Minibinder substitutions against a HEPN AbiU2-like protein

The target was a HEPN AbiU2-like domain-containing protein from Stutzerimonas.

Target sequence: MLENSIEHEYFQLEVAYKQFLHLLLKNKKADDPTLKVLLYSGYSRVIQHLWELMKAQVCYKVSKTQSEKENVVEEFIVRALESSAEQYGDETTHPQSKAINLAKYQSFAKDLRIHRNRVSGHVLSQKFSAYPLSDFWSKYHAYVVRLTSSLEQEWSTSISSLASVPEVDSFSKMLTFGQDEWGSNS

Starting minibinder: SNMNEQRIKFLESLIPELQKEEKEIEDGDDDDDDDDVKQIKSIMKFLEGDKSIIEGFEKKRRRRRRRRR

This is the structural model for those sequences.
């Protein structure tokens, strides 16, 4: 059940990432106000899905109680970034560089936590001025890509597997067959 | 799982199209072209960066498969 939910959330992250790329290509001249707004909300959705995936992994691998502790989720993100450096092949062995990277990973994990709250449906008067999404992008986008690539290795599954989840299938059947089928199916 | 490979292929298909558009704008006589070229170059740099990261993961995955054999 939770494993299936994480696989579905990963698929939503992939969809959000691809949709963001499509919006970037349409906004080549940076003149279209609608595309500017869609780019902002599109990247915000990528960030939101990423945080939810990290939290859900803590719930799955550790416990629901630990996943409700934001500092535990932040530590999990830092460890995931450390692990991803080896997987992606750009890890330096120099001790001073490792310490600098650790500090950047810790900053990312905190800022990811902050951004998921301010962008994901909470209407706050300071949303656009207190912590700009552009600062997050310039500092951290490489870490977002590293984590999504690492998540793929663990949580990617076939679309047929995702579609076979009973509630996913039932919702589709409800939209297709309507209420009359409900009355006749015992 | 081939989703990272699909991402790489998608990114690879986009970069030549952006390079062609950059050249077409630079060949024009429009005085406002500098901001448009800057935006295209920024998008290409972003796409190359994402591609490089994802390729690193796929290269490491292939090394792990060879070690198991």
């Amino acid at each position: 059940m939770l494993e299936n939910s994480i696989e579905h959330e990963y698929f939503q992250l992939e969809v959000a990432y691809k949709q963001f790329l499509h919006l970037l290509l349409k906004n080549k001249k940076a003149d279209d106000p609608t595309l500017k707004v869609l780019l902002y909300s599109g990247y915000s959705r990528v960030i939101q899905h990423l945080w939810e995936l990290m939290k859900a992994q803590v719930c799955y691998k550790v416990s629901k109680t630990q996943s409700e502790k934001e500092n535990v989720v932040e530590e999990f993100i830092v460890r995931a970034l450390e692990s991803s450096a080896e997987q992606y092949g750009d890890e330096t062995t120099h001790p001073q560089s490792k310490a600098i990277n650790l500090a950047k990973y810790q900053s990312f994990a905190k800022d990811l936590r902050i951004h998921r709250n301010r962008v994901s449906g909470h209407v706050l008067s300071q949303k656009f001025s207190a912590y700009p999404l552009s600062d997050f992008w310039s500092k951290y986008h490489a870490y977002v890509v590293r984590l999504t690539s690492s998540l793929e290795q663990e949580w990617s599954t076939s679309i047929s597997s995702l579609a076979s989840v009973p509630e996913v299938d039932s919702f589709s059947k409800m939209l297709t067959f309507g209420q009359d089928e409900w009355g006749s199916n015992s | 799982s081939n989703m990272n490979e699909q991402r790489i292929k998608f990114l690879e298909s986009l970069i030549p199209e952006l390079q062609k558009e950059e050249k077409e704008i630079e060949d024009g006589d429009d005085d406002d072209d500098d901001d448009d070229v800057k935006q295209i170059k920024s998008i290409m740099k972003f796409l190359e960066g994402d591609k490089s990261i994802i390729e690193g993961f796929e290269k490491k995955r292939r090394r792990r498969r060879r070690r198991r054999r």

All structures and outcomes below were computed from models of the binding interface, and none was measured.

Mutant 1. Phe57 to Ile, in the binder's second helix, was predicted to strengthen binding. The ring had lain against target Ser84, Gln87, Tyr88, Arg146, Ser149 and Ser150, whereas Ile touched only Tyr88, Ser149 and Ser150. Binder Arg7 and Arg61 gained hydrogen bonds in the Ser149–Ser150 stretch, though binder Asn4 lost one to target Glu152. The smaller side chain may have let the helices settle closer. Ile57 was kept.

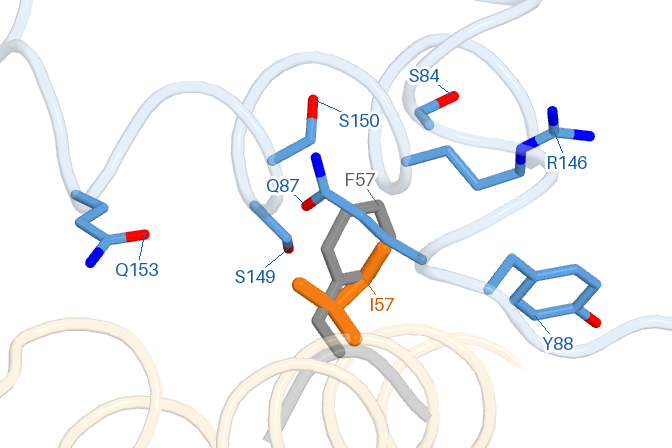
Phe57 to Ile near target Tyr88, Ser149 and Ser150, with the old side chain gray, the new one orange and target residues blue. In every panel, a dashed line is a polar contact in that particular model; the text goes by what most predictions agree on, which may be fewer bonds.

Mutant 2. Met3 to Lys, Phe46 to Ile and Ile53 to Gly made binding far less likely, by the model, which found no reliable placement. Met3, in the first helix, had touched target Glu14 and Glu152. In the second, Phe46 had covered target Leu21, Leu24, Trp137 and His141, and Ile53 had met Tyr88, Ala142, Val145 and Arg146. Glycine removes such packing and destabilizes helices, making it a plausible but untested cause.

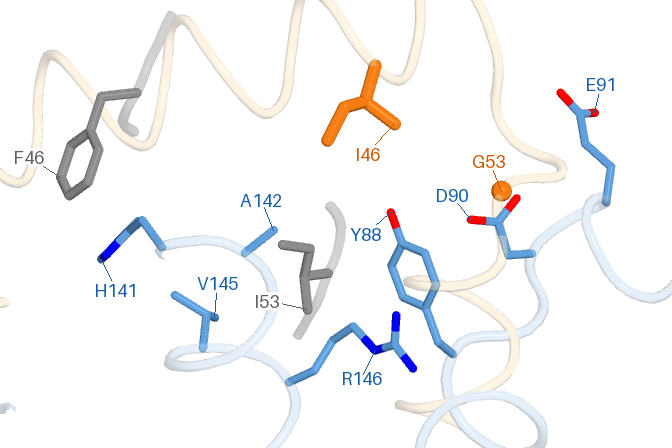
Phe46 to Ile and Ile53 to Gly, overlaid on the earlier pose near target Tyr88, His141 and Val145.

Mutant 3. Asn4 to Arg, Leu47 to Ile and Arg61 to His were expected to hurt badly, and left the binder's position uncertain. Asn4 had hydrogen-bonded to the backbone of target Ser149, Leu47 had grazed target Leu21, and Arg61 had formed a salt bridge with target Glu152. A long Arg might not fit where the short amide did, but the effects could not be separated.

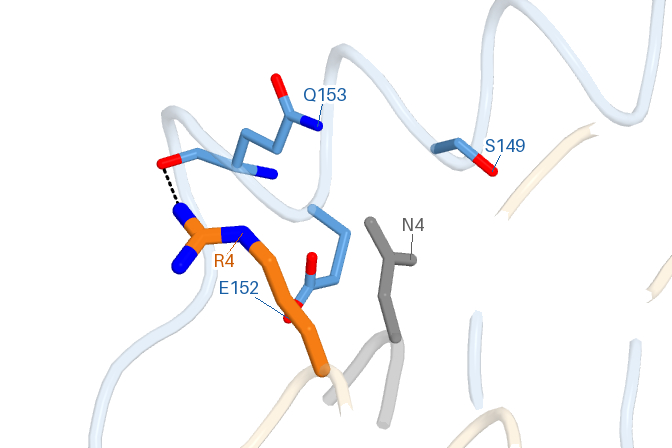
Asn4 to Arg beside target Ser149, Glu152 and Gln153.

Mutant 4. Leu11 to Ala, Asp36 to Pro and Ile54 to Tyr were predicted to weaken binding greatly, with no dependable complex. Leu11 had brushed target Tyr17 and Leu21, Asp36 had rested on target Lys29, and Ile54 on target Val145. Lost nonpolar bulk, proline in a helix or crowding by tyrosine could each have contributed.

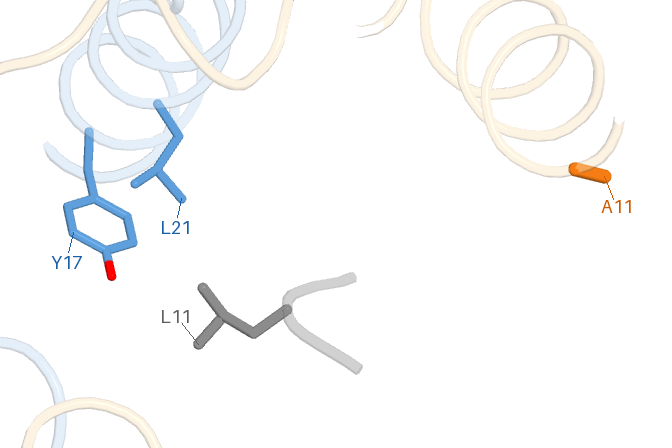
Leu11 to Ala, overlaid on the earlier pose near target Tyr17 and Leu21.

Mutant 5. Ile54 to Thr alone made binding much less likely in the model, and no convincing pose emerged. Threonine keeps the branched shape of Ile but is smaller and carries a hydroxyl. This suggested that the second helix needed a nonpolar group facing target Val145.

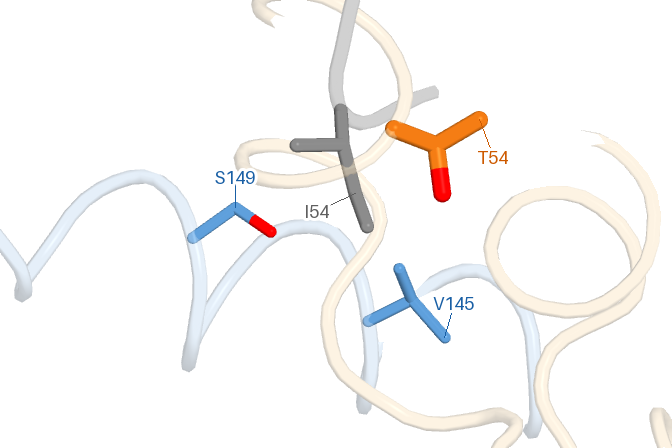
Ile54 to Thr, overlaid on the earlier pose near target Val145 and Ser149.

Mutant 6. Asp35 to Phe, Asp50 to Lys and Glu58 to Leu, all in the second helix, were expected to hurt severely. The model could not place this binder with confidence. Asp35 had made no lasting contact, and Glu58 had sat near the like-charged target Glu152. Asp50 had hydrogen-bonded to target Tyr17 and His141, so replacing its short carboxylate with a long cation seemed the likeliest cause.

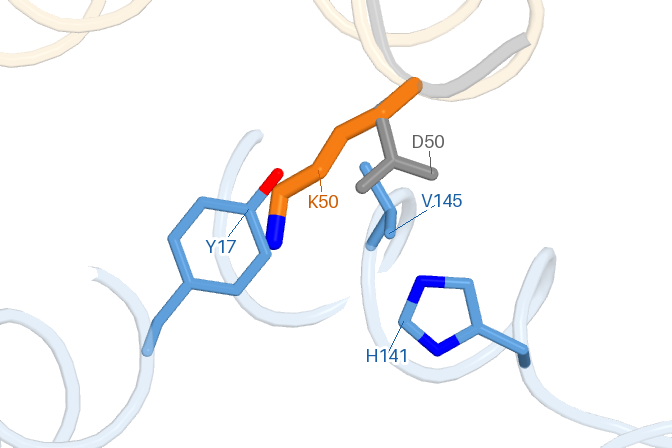
Asp50 to Lys, overlaid on the earlier pose near target Tyr17, His141 and Val145.

Mutant 7. Asp36 to Trp left predicted binding about unchanged. Both side chains lay against Lys29 in a target loop, suggesting that this spot cared little about size or charge. Binder Asn4 gained a hydrogen bond to target Ser149 as binder Arg7 lost one. Mutant 1 remained the best design so far.

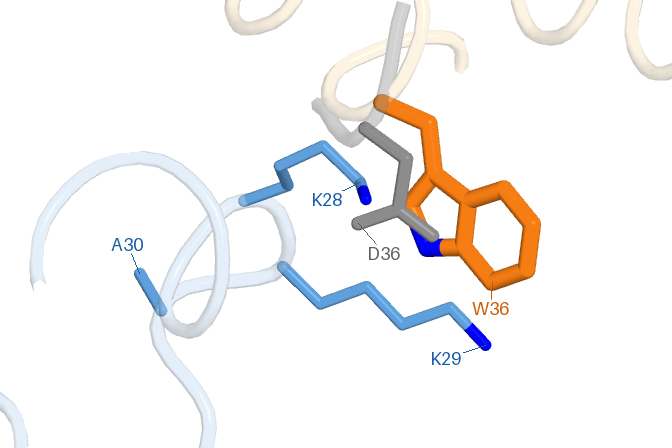
Asp36 to Trp beside target Lys28, Lys29 and Ala30.

Mutant 8. Met3 to Ala, Leu14 to Met and Gly56 to Arg were expected to help. Ala3 retained the backbone hydrogen bond to target Glu152. Farther along the first helix, the flexible Met14 reached target Leu21 as well as Leu25. Gly56 had scarcely met the target, whereas Arg lay on Tyr88 and hydrogen-bonded to it and to the backbone at Tyr88 and Gly89. Either added reach could explain the gain, and all three substitutions were carried forward.

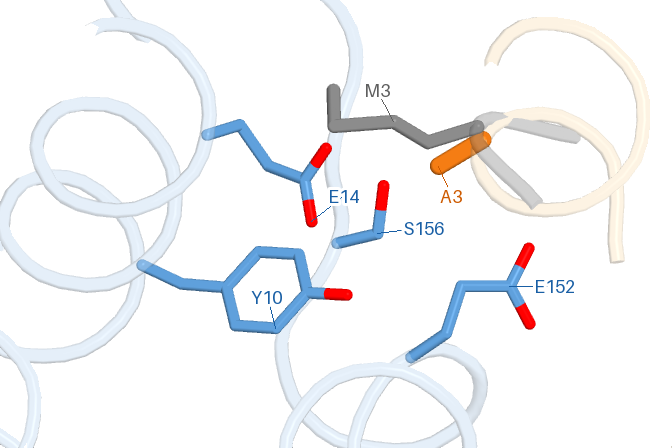
Met3 to Ala near target Tyr10, Glu14 and Glu152.

Mutant 9. With Gln6 to Ser, Phe10 to Leu and Gln39 to Asn, the binder was more likely to bind, by the model. Ser6 hydrogen-bonded to target Lys18, where Gln had made no stable contact. Leu10 kept Lys18 but gave up the ring's contacts with target Leu21 and His22, and binder Met14 now touched His22. Asn39 bonded to the target backbone at both Asn27 and Lys28, whereas Gln had bonded only at Asn27. Shorter polar side chains may have suited these sites. This became the best design so far.

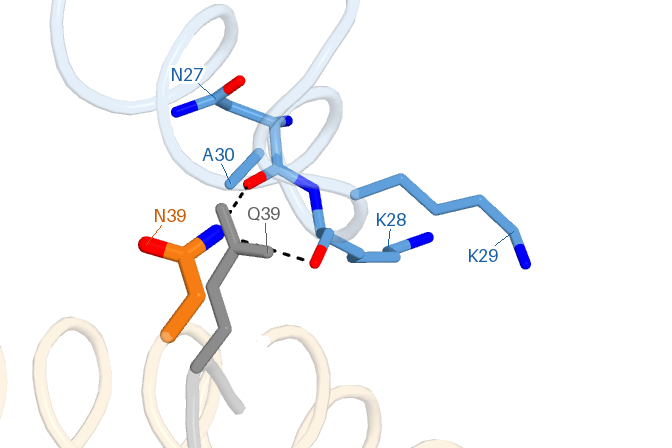
Gln39 to Asn against target Asn27, Lys28, Lys29 and Ala30.

Mutant 10. Phe46 to Thr, Ile54 to Val and Lys60 to Val, all in the second helix, were predicted to strengthen binding. Phe46 by now touched only target Trp137, as did Thr. Val54 merely skimmed target Val145 and Ser149, and Val60 kept target Gln87 but lost Gly89. These thinner contacts did not explain the gain. Val is close to Thr in size, so its acceptance at position 54 hinted that polarity was the trouble in mutant 5. All three were kept.

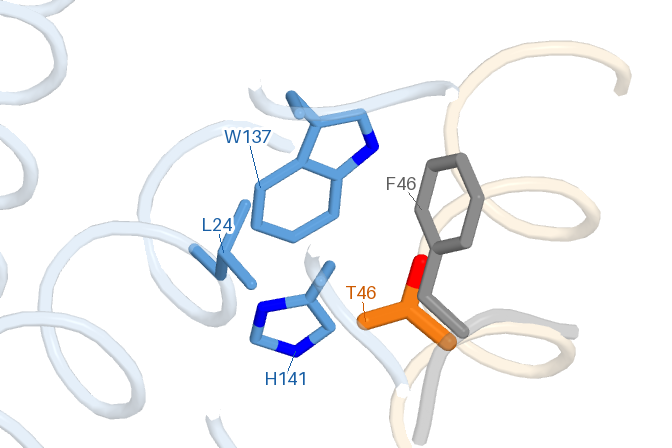
Phe46 to Thr near target Leu24, Trp137 and His141.

Mutant 11. Arg7 to Leu, Arg61 to His and Arg69 to Gln were predicted to weaken binding sharply, and gave no trustworthy pose. Arg7 had formed a salt bridge with target Glu14, hydrogen-bonded to Thr148 and leaned on Tyr17. Leucine could supply neither polar interaction. Arg61 had paired with target Glu152, while Arg69, at the binder's tail, had no regular partner.

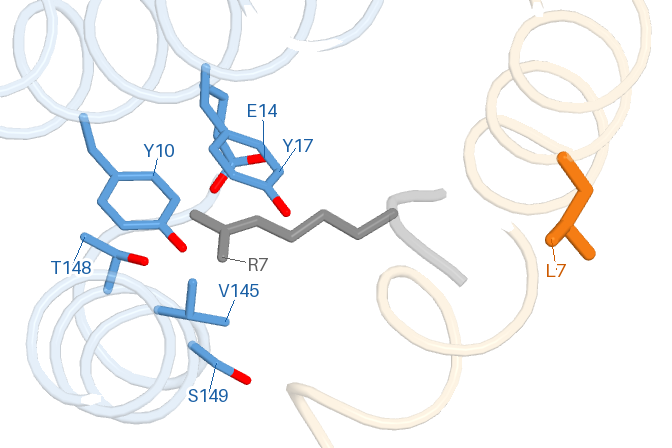
Arg7 to Leu, overlaid on the earlier pose near target Glu14, Tyr17 and Thr148.

Mutant 12. Asn2 to Thr, Lys41 to Arg and Arg61 to His made little difference to predicted binding and were not kept. Position 2 still only grazed target Glu152, and position 41 stayed clear of the target. His61 replaced the salt bridge to Glu152 with a hydrogen bond and retained the bond to target Gln87. This tolerance pointed toward the Arg7 substitution as the problem in mutant 11.

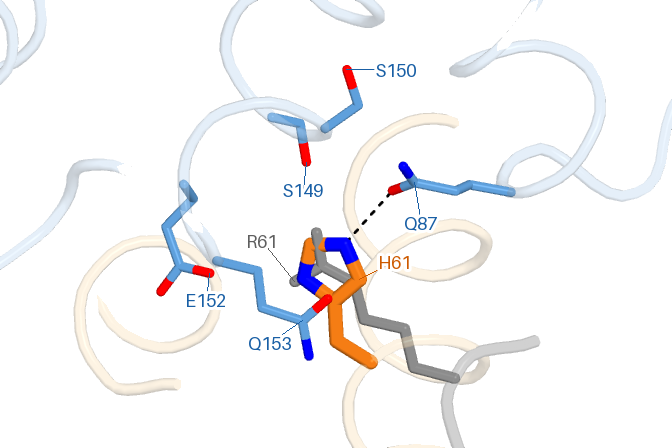
Arg61 to His near target Gln87, Ser150, Glu152 and Gln153.

Mutant 13. Asn4 to Ile, Arg7 to Tyr and Arg56 to Ser left the binder far less likely to bind, by the model. Ile4 lost the hydrogen bonds to target Ser149 and moved against Tyr17 and Thr148. Tyr7 abandoned target Glu14 and Thr148 for Lys18 and His22, suggesting that the first helix had shifted. Ser56 fell short of target Tyr88 and Gly89. Several polar anchors went together, so none could be singled out.

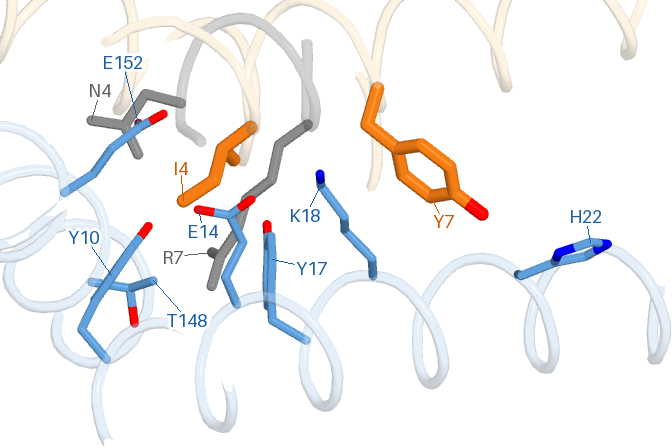
Asn4 to Ile and Arg7 to Tyr near target Glu14, Lys18, His22 and Thr148, with the old binder overlaid on the new pose.

Mutant 14. Gln19 to Glu, Glu26 to Lys and Arg61 to His were expected neither to help nor to hurt appreciably. The first two, in the first helix, had no consistent target contact before or after. His61 again hydrogen-bonded to target Gln87 and Glu152, apparently standing in for Arg. Mutant 10 remained the best design so far.

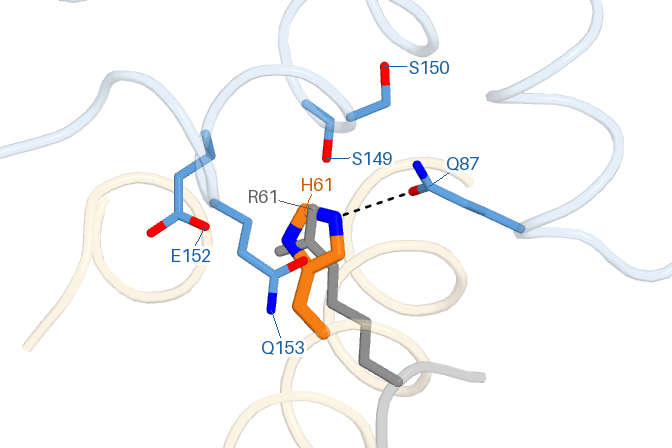
Arg61 to His among target Gln87, Ser149, Glu152 and Gln153.

Mutant 15. Glu21 to Trp, Asn39 to Trp and Arg61 to Asp were predicted to weaken binding considerably. Trp21 added contact with target Asn27 but could not complement the charge of Lys28. Trp39 lost the hydrogen bonds to that loop's backbone. Asp61 lost its bonds to target Gln87 and Ser150 and put a negative charge beside Glu152. Both repulsion and lost bonding probably contributed.

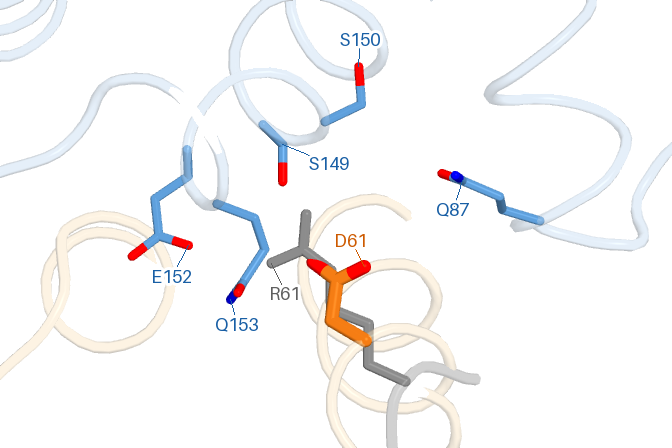
Arg61 to Asp near target Gln87, Ser150, Glu152 and Gln153.

Mutant 10 was the best design overall, with a confidently modelled interface and much stronger predicted binding than the start.

Final sequence: SNANESRIKLLESMIPELQKEEKEIEDGDDDDDDDDVKNIKSIMKTLEGDKSIVERIEKVRRRRRRRRR

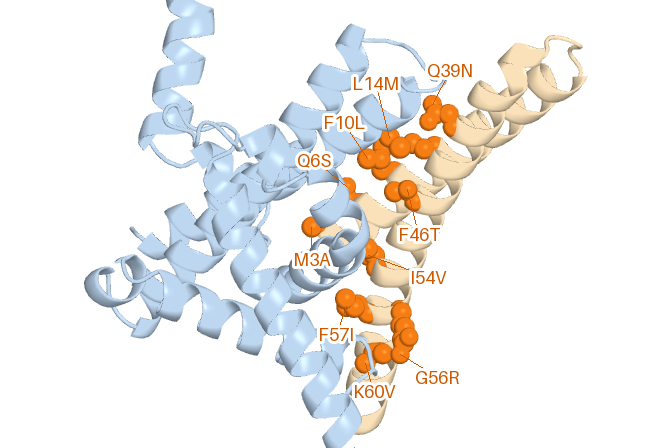
The final complex, with the target pale blue, the binder pale orange and side chains that differ from the start as orange spheres.

Against this target, the predictions favor polar anchors around compact nonpolar packing, though most evidence came from combined substitutions. On the binder's first helix, they favor Asn4 at target Ser149, Ser6 at Lys18, Arg7 at Glu14 and Thr148, and Met14 across Leu21 and Leu25. On the second, they favor Asn39 at the target's Asn27–Lys28 backbone, Asp50 at Tyr17 and His141, Arg56 at Tyr88 and Gly89, and Arg or His at position 61 beside Glu152. The binder's nonpolar side chains near target Val145 and Tyr88 are best kept aliphatic, with Ile53, Val or Ile at 54, and Ile rather than Phe at 57. The predictions argue most directly against Thr at binder position 54, and more tentatively against replacing Asn4 or Arg7, bulk at 39, a positive charge at 50, Gly at 53 and an acid at 61.